The target is a lipocalin-like domain-containing protein from Tenacibaculum.

Target sequence: MKRVIILLFLMLGTTSLSYSQELKTLVSGKWFVDSMKIGDEKFEFSDGKNWLELSPDGRYQVMMSNKEESGTWKLIAGAKELEFDNESFEENLKIEKITETMLLVSARNKETIYTMWLKK

Starting antibody Fv, with heavy chain (HC) and light chain (LC) each numbered sequentially: VH: QVHLVQSGAEVKEPGSSVTVSCKASGGTDYDDAISWVRQAPGQGLEWMGGIDTDDRRATSAQRFQGRVTFTADESTTTVYMDLSSLRSDDTAVYYCARGVAFTLLKSAGEVILVLLSWGQGTLVTVSS VL: EIVMTQSPATLSLSSGERATLSCRASRSIDERIAWYQQKPGQAPRLLIYDADVRGTGFSARFAGSGSGTEFTLTISSLQSEDSAIYYCQQYYDSGPLTFGQGTKVEIK

The predicted pose of the binder on its target:
Amino acid sequence: MKRVIILLFLMLGTTSLSYSQELKTLVSGKWFVDSMKIGDEKFEFSDGKNWLELSPDGRYQVMMSNKEESGTWKLIAGAKELEFDNESFEENLKIEKITETMLLVSARNKETIYTMWLKK
Amino acid sequence: QVHLVQSGAEVKEPGSSVTVSCKASGGTDYDDAISWVRQAPGQGLEWMGGIDTDDRRATSAQRFQGRVTFTADESTTTVYMDLSSLRSDDTAVYYCARGVAFTLLKSAGEVILVLLSWGQGTLVTVSS
Amino acid sequence: EIVMTQSPATLSLSSGERATLSCRASRSIDERIAWYQQKPGQAPRLLIYDADVRGTGFSARFAGSGSGTEFTLTISSLQSEDSAIYYCQQYYDSGPLTFGQGTKVEIK
């Protein structure tokens, strides 16, 4: 049923349910860090201490390691990236996987690759 | 899996110098920063300093200033610690360790180092 | 520099008991503390960072807590492989990295 409805909207050629709009809807919200991989080492987090909130109006807030930042964000849908305006992050966050309840992103901090699993 | 592999044990005379090497192996990339930590027999851990392998900037703890030098060779993914004017209380196991920031926030990560991966240690014995 | 003070120096307990290790910082370090486990003849291994985030390969028996100047590492059911020296380390701001002097945990 859901897959048939999505195909019908795409085949009708309307822009009401664009891929970019659908991805932005999924990404928007408050995401709590569940685990992080730093290089080859994986770390498990307690709920509530580290989070990223992406508002649909293009504002964000983030709390990581007891440091809070805020600013504006945008989705680069073609690249599946999250870009931030004040360079609070070293690089854009690459979206590796997303569902309604899970967000997997990666980024580089200097020479080290960070991978984060976030949940709603 | 990245491993830090250190050079072998050394026995030195007082007043001489020692070089300990630390090579990244089994992984993909050269580390961002290498810290050096020593441990005298039966004692705790003492941070000696480190080197940012990206820009080659080195920092040493004040008590070792003038005696320790850190260098890096990008082509071999190896860092070196040179300690001069050795004395008997320099007898210790010397560790290299990979320092990383535990955050993606740019401003928070530049000064915060957690020692994620450690070499096996190098015993340096300075005869009395 | 920020001084880290651990207590007790030695903690000798029976298997299955709860171990509580303390670490105090000479000034507030927020949650910027790591704990390392070092077994005899081995390099230290990162156990906990940011006061309460546990590394992969350590069971949920290991728990960290605290903020500001007082921090605790708890081992809820002590096992023989937990015999080690435990070090706390601060990584607050641009000061030099400093370690506590260690707490040795022994199984009777």
């Amino acid at each position: 049923m859901k897959r048939v409805i999505i195909l019908l909207f795409l085949m009708l050629g309307t822009t009401s349910l664009s891929y970019s709009q659908e991805l932005k809807t999924l990404v928007s919200g408050k995401w709590f860090v569940d685990s992080m991989k730093i290089g080859d080492e994986k770390f498990e987090f307690s709920d509530g201490k580290n989070w990223l909130e992406l508002s649909p109006d293009g504002r964000y807030q983030v709390m990581m390691s007891n440091k809070e930042e805020s600013g504006t964000w945008k989705l680069i849908a073609g690249a599946k990236e999250l870009e931030f305006d004040n360079e609070s992050f070293e690089e854009n966050l690459k979206i590796e996987k997303i569902t309604e309840t899970m967000l997997l992103v990666s980024a580089r901090n200097k020479e080290t690759i960070y991978t984060m699993w976030l949940k709603k | 899996q990245v491993h830090l592999v250190q050079s072998g044990a050394e026995v030195k005379e007082p007043g001489s110098s020692v070089t300990v090497s630390c090579k990244a192996s089994g992984g993909t990339d050269y580390d961002d920063a290498i810290s050096w930590v020593r441990q005298a027999p039966g004692q705790g851990l003492e941070w000696m300093g480190g080197i940012d392998t990206d820009d080659r900037r080195a920092t040493s703890a004040q008590r070792f200033q003038g005696r320790v030098t850190f260098t890096a060779d990008e082509s071999t993914t190896t860092v070196y610690m040179d300690l001069s004017s050795l004395r008997s209380d320099d007898t210790a196991v010397y560790y290299c360790a990979r320092g990383v920031a535990f955050t993606l926030l740019k401003s928070a990560g530049e000064v915060i180092l957690v020692l994620l991966s450690w070499g096996q240690g190098t015993l340096v014995t300075v005869s009395s | 520099e920020i001084v880290m003070t651990q207590s007790p120096a030695t903690l000798s307990l029976s298997s299955g008991e709860r171990a509580t290790l303390s670490c105090r910082a000479s000034r507030s370090i927020d949650e910027r503390i790591a704990w390392y486990q070092q077994k005899p003849g081995q390099a230290p291994r990162l156990l906990i960072y940011d006061a309460d985030v546990r590394g992969t390969g350590f069971s949920a028996r290991f728990a960290g807590s605290g903020s500001g100047t007082e921090f605790t590492l708890t081992i809820s059911s002590l096992q023989s492989e937990d015999s080690a020296i435990y070090y706390c380390q601060q990584y607050y701001d641009s000061g030099p990295l400093t370690f506590g002097q260690g707490t040795k945990v022994e199984i009777k």

All structures and binding effects described here come from computation, not experiment.

The first mutant combines HC D32W, HC F102W and HC L116N. In the parent sequence, HC D32 (CDR-H1) hydrogen bonds to target T112. In CDR-H3, HC F102 rests against target I38 and F43, and HC L116 against E41 and F43. The mutant underperforms in silico and is discarded. It cannot be placed reliably on the target, so the cause is uncertain, though added bulk and the loss of a nonpolar partner for F43 are plausible.

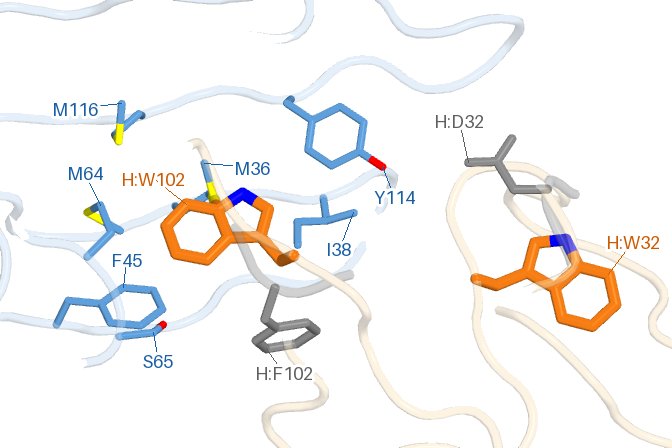
HC F102W and HC D32W are shown with target I38, F45, M64 and Y114, with old side chains gray, new ones orange and target residues blue. These views use one predicted model apiece and draw its polar contacts as dashes; some don't hold up in repeat predictions, and the text doesn't count them.

HC D29T, HC S107R and LC G55R come next. HC S107, in CDR-H3, hydrogen bonds to target E69, while HC D29 grazes E111 and LC G55 grazes K42 and F43. The substitutions are predicted to be tolerated, without a gain, and the parent stays. HC T29 meets E111, and HC R107 and LC R55 form salt bridges with E69 and E41. However, HC L104 loses target F89 and Y114, and HC L105 loses M64, which may cancel the benefit.

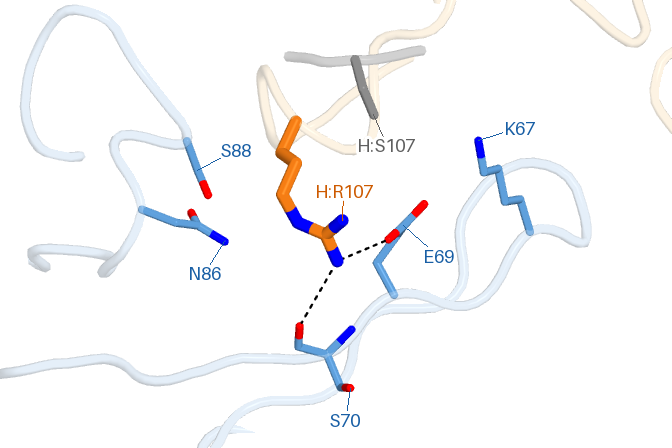
HC S107R is shown near target K67, E69 and S88.

Another mutant carries HC G109R, HC V111G and LC E31S. Neither CDR-H3 residue has a lasting contact, and LC E31 (CDR-L1) hydrogen bonds to target N66. This combination is predicted to strengthen binding and becomes the parent sequence. HC R109 forms a salt bridge with target E90 and hydrogen bonds to target N109. LC S31 keeps the bond to N66, and HC G111 stays clear. The arginine's reach is an appealing explanation, but its effect is not isolated.

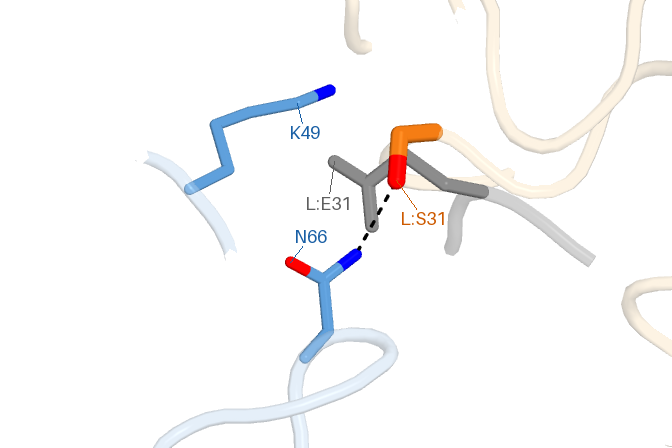
LC E31S is shown with target K49 and N66.

HC D31N, HC I112F and LC D52S follow. HC D31 lies against target K110, and HC I112 has no regular partner. LC D52 (CDR-L2) pairs with target K49 but also sits near the like-charged D47. The mutant outperforms its parent in silico and is carried forward. HC N31 hydrogen bonds to the backbone of target E111, HC F112 reaches S65, and LC S52 makes no persistent contact. Removing acids near the target's own acids may be worth the lost salt bridge.

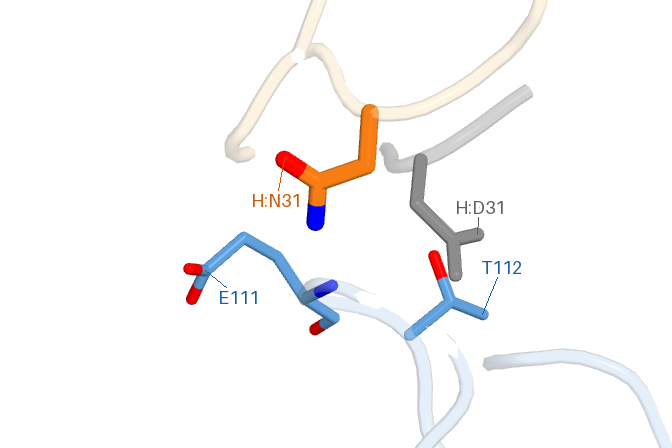
HC D31N is shown near target E111 and T112, with the old binder laid onto the new pose.

HC D55F, HC A101D and HC S107W alter an uninvolved CDR-H2 residue and two CDR-H3 residues. The backbone of HC A101 hydrogen bonds to target Y114, and HC S107 still bonds to E69. The set is predicted to be severely damaging and is dropped. No dependable binding geometry emerges. A charge beside Y114 or a bulky ring beside E69 could each be responsible.

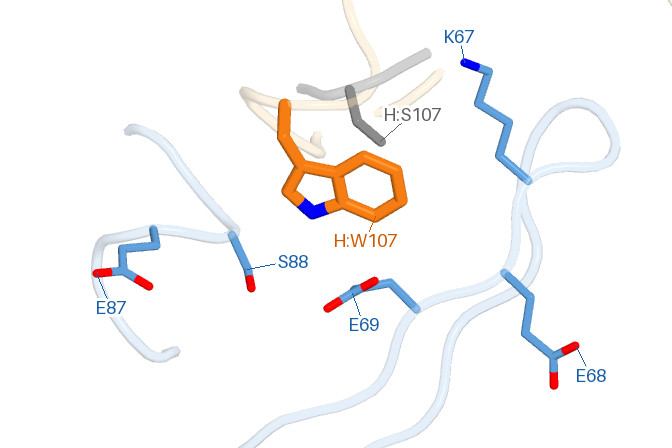
HC S107W is shown with target K67, E69, E87 and S88.

The next substitutions are HC L105I, LC S31N and LC Y92F. HC L105, in CDR-H3, nestles among target M64, K67, E69 and S88, whereas neither LC residue holds a contact in this parent. Binding is predicted to weaken, so the parent is retained. HC I105 touches V62, M64 and E69 but no longer K67 or S88. LC N31 only brushes K49, and LC F92 touches nothing consistently. Isoleucine branches closer to the backbone than leucine and may fit this site less well.

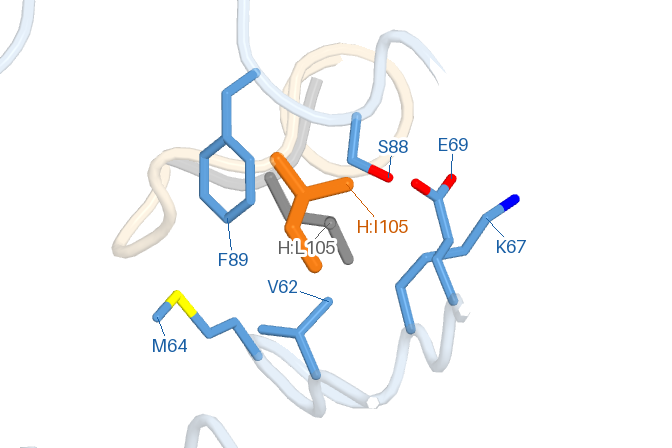
HC L105I is shown among target V62, M64, K67, E69, S88 and F89.

HC D52T is paired with LC D30R. HC D52 (CDR-H2) forms a salt bridge with target K110, and LC D30 (CDR-L1) skims N66. This mutant underperforms in silico and is set aside. LC R30 lies against N66, but HC T52 has no partner. The lost charge pair may contribute, as may the extra positive charge near target K67.

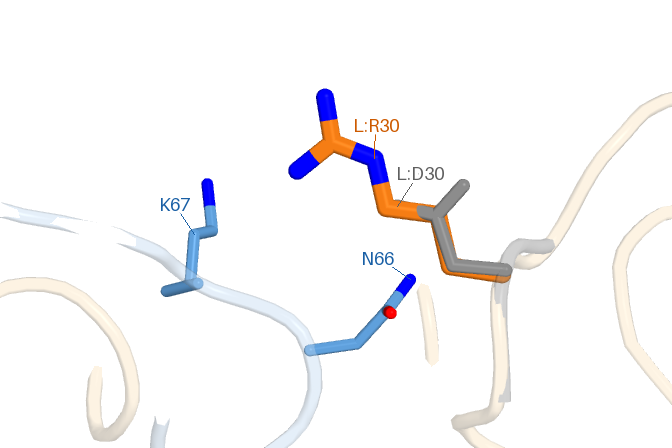
LC D30R is shown near target N66 and K67, with the old binder laid onto the new pose.

HC D55E and HC L105A change the noncontacting CDR-H2 aspartate and the leucine lying against target M64, K67, E69 and S88. The pair is predicted to be damaging and is not kept. HC E55 still makes no contact, and HC A105 only just reaches E69 and S88. The antibody shifts on the target, and HC D52 loses K110. Together with the isoleucine result, this suggests that leucine's size and shape help seat the loop.

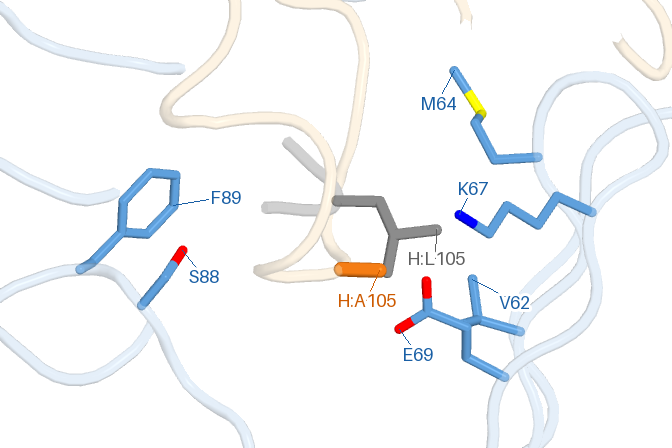
HC L105A is shown with target M64, K67, E69, S88 and F89.

LC Y49F is tested alone. This framework tyrosine touched target F43 and F45 in the starting design but has no stable contact in the current parent. The substitution is predicted to be advantageous and joins the parent sequence. LC F49 settles against target I38 and F43, and nearby LC D50 hydrogen bonds to S65. Here the credit belongs to one change. Without its hydroxyl, the ring probably sits more easily on this nonpolar patch.

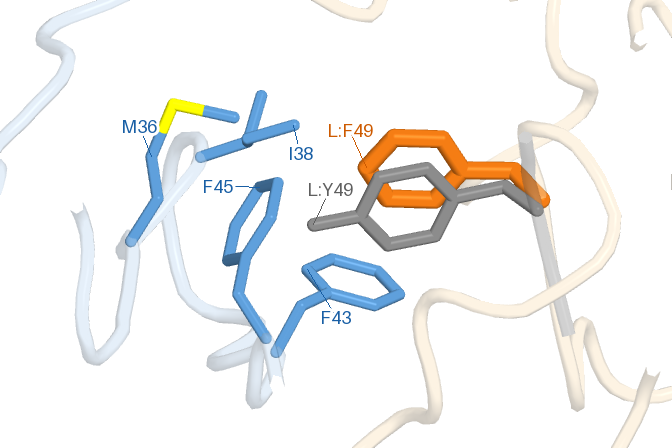
LC Y49F is shown with target M36, I38, F43 and F45, with the old binder laid onto the new pose.

HC S107Q and LC F49L revisit the hydrogen bond to target E69 and the ring lying on I38 and F43. Predicted binding is essentially unchanged, and the parent stands. HC Q107 preserves the bond to E69, while LC L49 retains F43 but not I38. A flexible polar residue thus seems acceptable at HC 107, and LC 49 may need nonpolar character more than a ring.

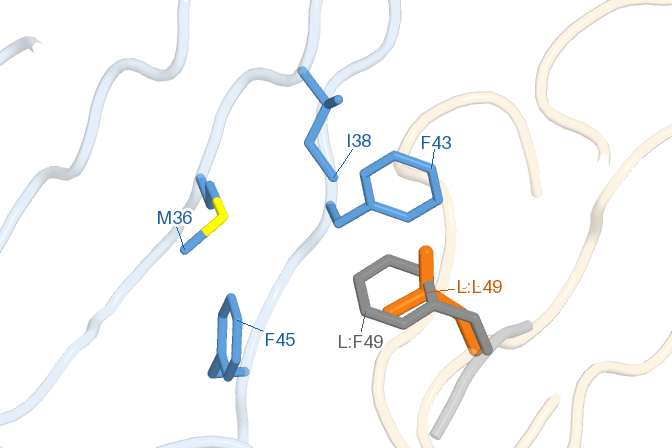
LC F49L is shown with target M36, I38, F43 and F45.

HC V100L and HC L115F both lie in CDR-H3. HC V100 lightly touches target I38, T112 and Y114, and HC L115 has no consistent contact. The mutant outperforms the parent in silico and replaces it. HC L100 only grazes I38, and HC F115 remains unengaged, so the contacts do not explain the gain. The salt bridges from HC D52 to target K110 and HC R109 to target E90 even disappear, suggesting that neither is indispensable.

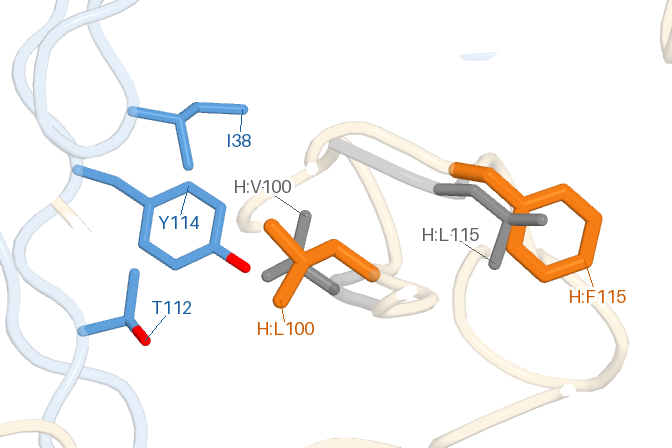
HC V100L and HC L115F are shown near target I38, T112 and Y114.

HC N31S, HC L104M and HC S107Y are then combined. HC N31 touches target K110 and bonds to the backbone of target N109. HC L104, in CDR-H3, fits among target F89, A107, Y114 and M116, and HC S107 bonds to E69. The mutant is predicted to weaken binding greatly and is rejected. HC S31 loses its hydrogen bond, HC M104 extends to target V105, S106 and T115, and HC Y107 abandons E69. Both mutants with an aromatic residue at HC 107 fare very poorly, which casts suspicion on such rings, although neither isolates the effect.

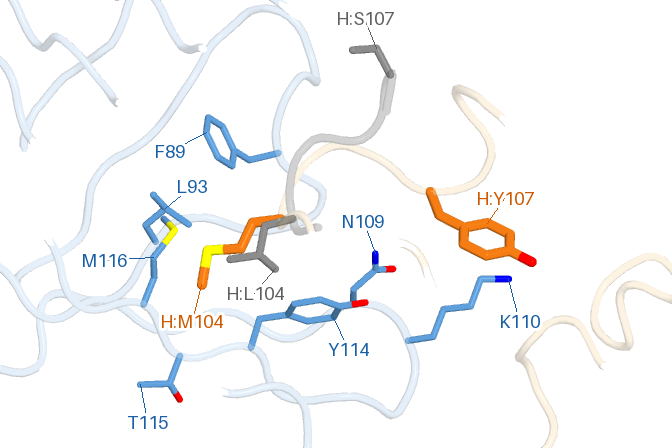
HC L104M and HC S107Y are shown with target F89, L93, Y114 and M116.

HC F102P, HC A108G and LC S31E make up the next mutant. HC F102 contacts target I38 and F43, HC A108 leans on K67, and LC S31 is at the edge of contact with N66. The combination is predicted to be advantageous and is adopted. HC P102 and HC G108 touch the target only lightly, but LC E31, the starting residue restored, now forms a salt bridge with target K49. HC L100 closes on I38, and HC D52 regains K110. Proline and glycine may reshape the loop helpfully, and a large ring at HC 102 appears dispensable.

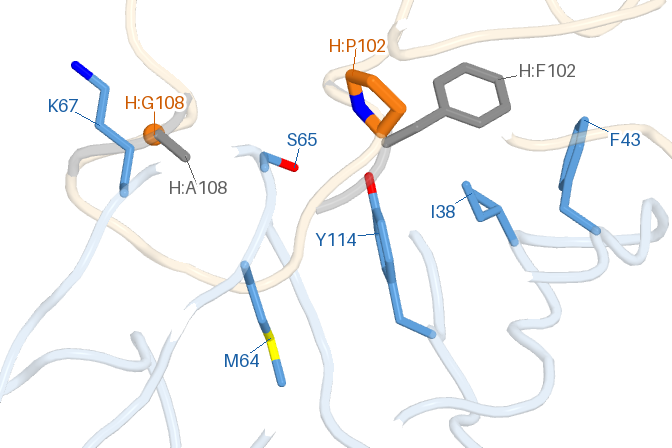
HC F102P and HC A108G are shown with target I38, F43, S65, K67 and Y114.

HC R109L and LC R32Y each replace an arginine. HC R109 engages target E90 and N109. LC R32 (CDR-L1) bonds to the backbone of target S65 but lies near the like-charged K67. The mutant performs on a par with its parent in silico and is not adopted. HC L109 still rests against target N109 without the polar bonds, and LC Y32 keeps the S65 bond without the repulsion. The loss and the relief may offset each other, or both may be minor.

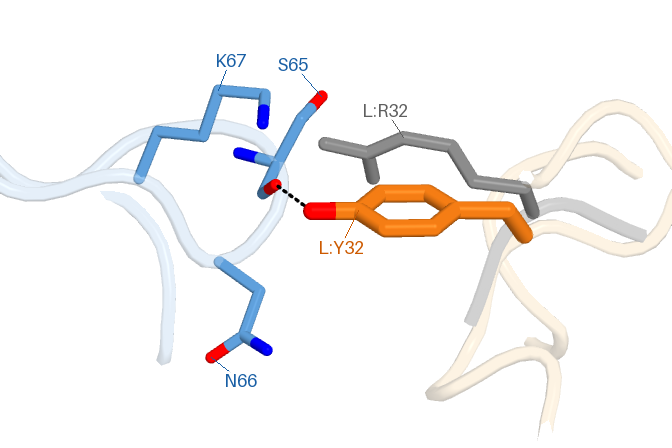
LC R32Y is shown with target S65, N66 and K67.

The best design is therefore the current parent, which far outperforms the starting antibody in silico and has a confidently modelled interface. It carries HC D31N, V100L, F102P, A108G, G109R, V111G, I112F and L115F, plus LC Y49F and D52S.

Final sequence: VH: QVHLVQSGAEVKEPGSSVTVSCKASGGTDYNDAISWVRQAPGQGLEWMGGIDTDDRRATSAQRFQGRVTFTADESTTTVYMDLSSLRSDDTAVYYCARGLAPTLLKSGREGFLVFLSWGQGTLVTVSS VL: EIVMTQSPATLSLSSGERATLSCRASRSIDERIAWYQQKPGQAPRLLIFDASVRGTGFSARFAGSGSGTEFTLTISSLQSEDSAIYYCQQYYDSGPLTFGQGTKVEIK

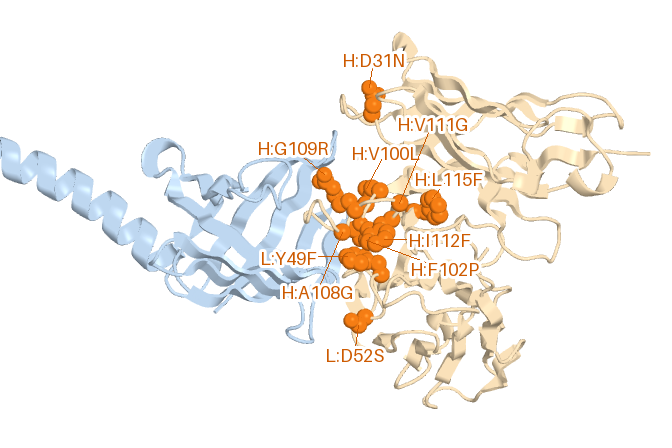
The final complex is shown with the target pale blue, the binder pale orange and side chains that differ from the start as orange spheres.

The predictions favor a binder that brings well-fitted nonpolar side chains to three areas of this target. Leucine at HC 104 suits target F89, A107, Y114 and M116, and leucine at HC 105 suits V62, M64 and their neighbors. The patch of target I38, F43 and F45 is covered by HC L100, HC L116, LC L46, LC V53 and a nonpolar residue at LC 49, where phenylalanine is favored over tyrosine.

Around these areas, the models favor a small or flexible hydrogen-bond donor at HC 107 for target E69. They retain backbone bonds from HC A101 to Y114, HC K106 to S88, LC R54 to E44 and LC T56 to K42. Basic residues at HC 106 and HC 109 complement target E87 and E90, and acids at HC 52 and LC 31 complement K110 and K49, although extra salt bridges alone do not ensure a predicted gain. On the evidence of combined substitutions, the changes to avoid are aromatic rings at HC 107, alanine or isoleucine at HC 105, and possibly a charge at HC 101 or a polar residue at HC 116.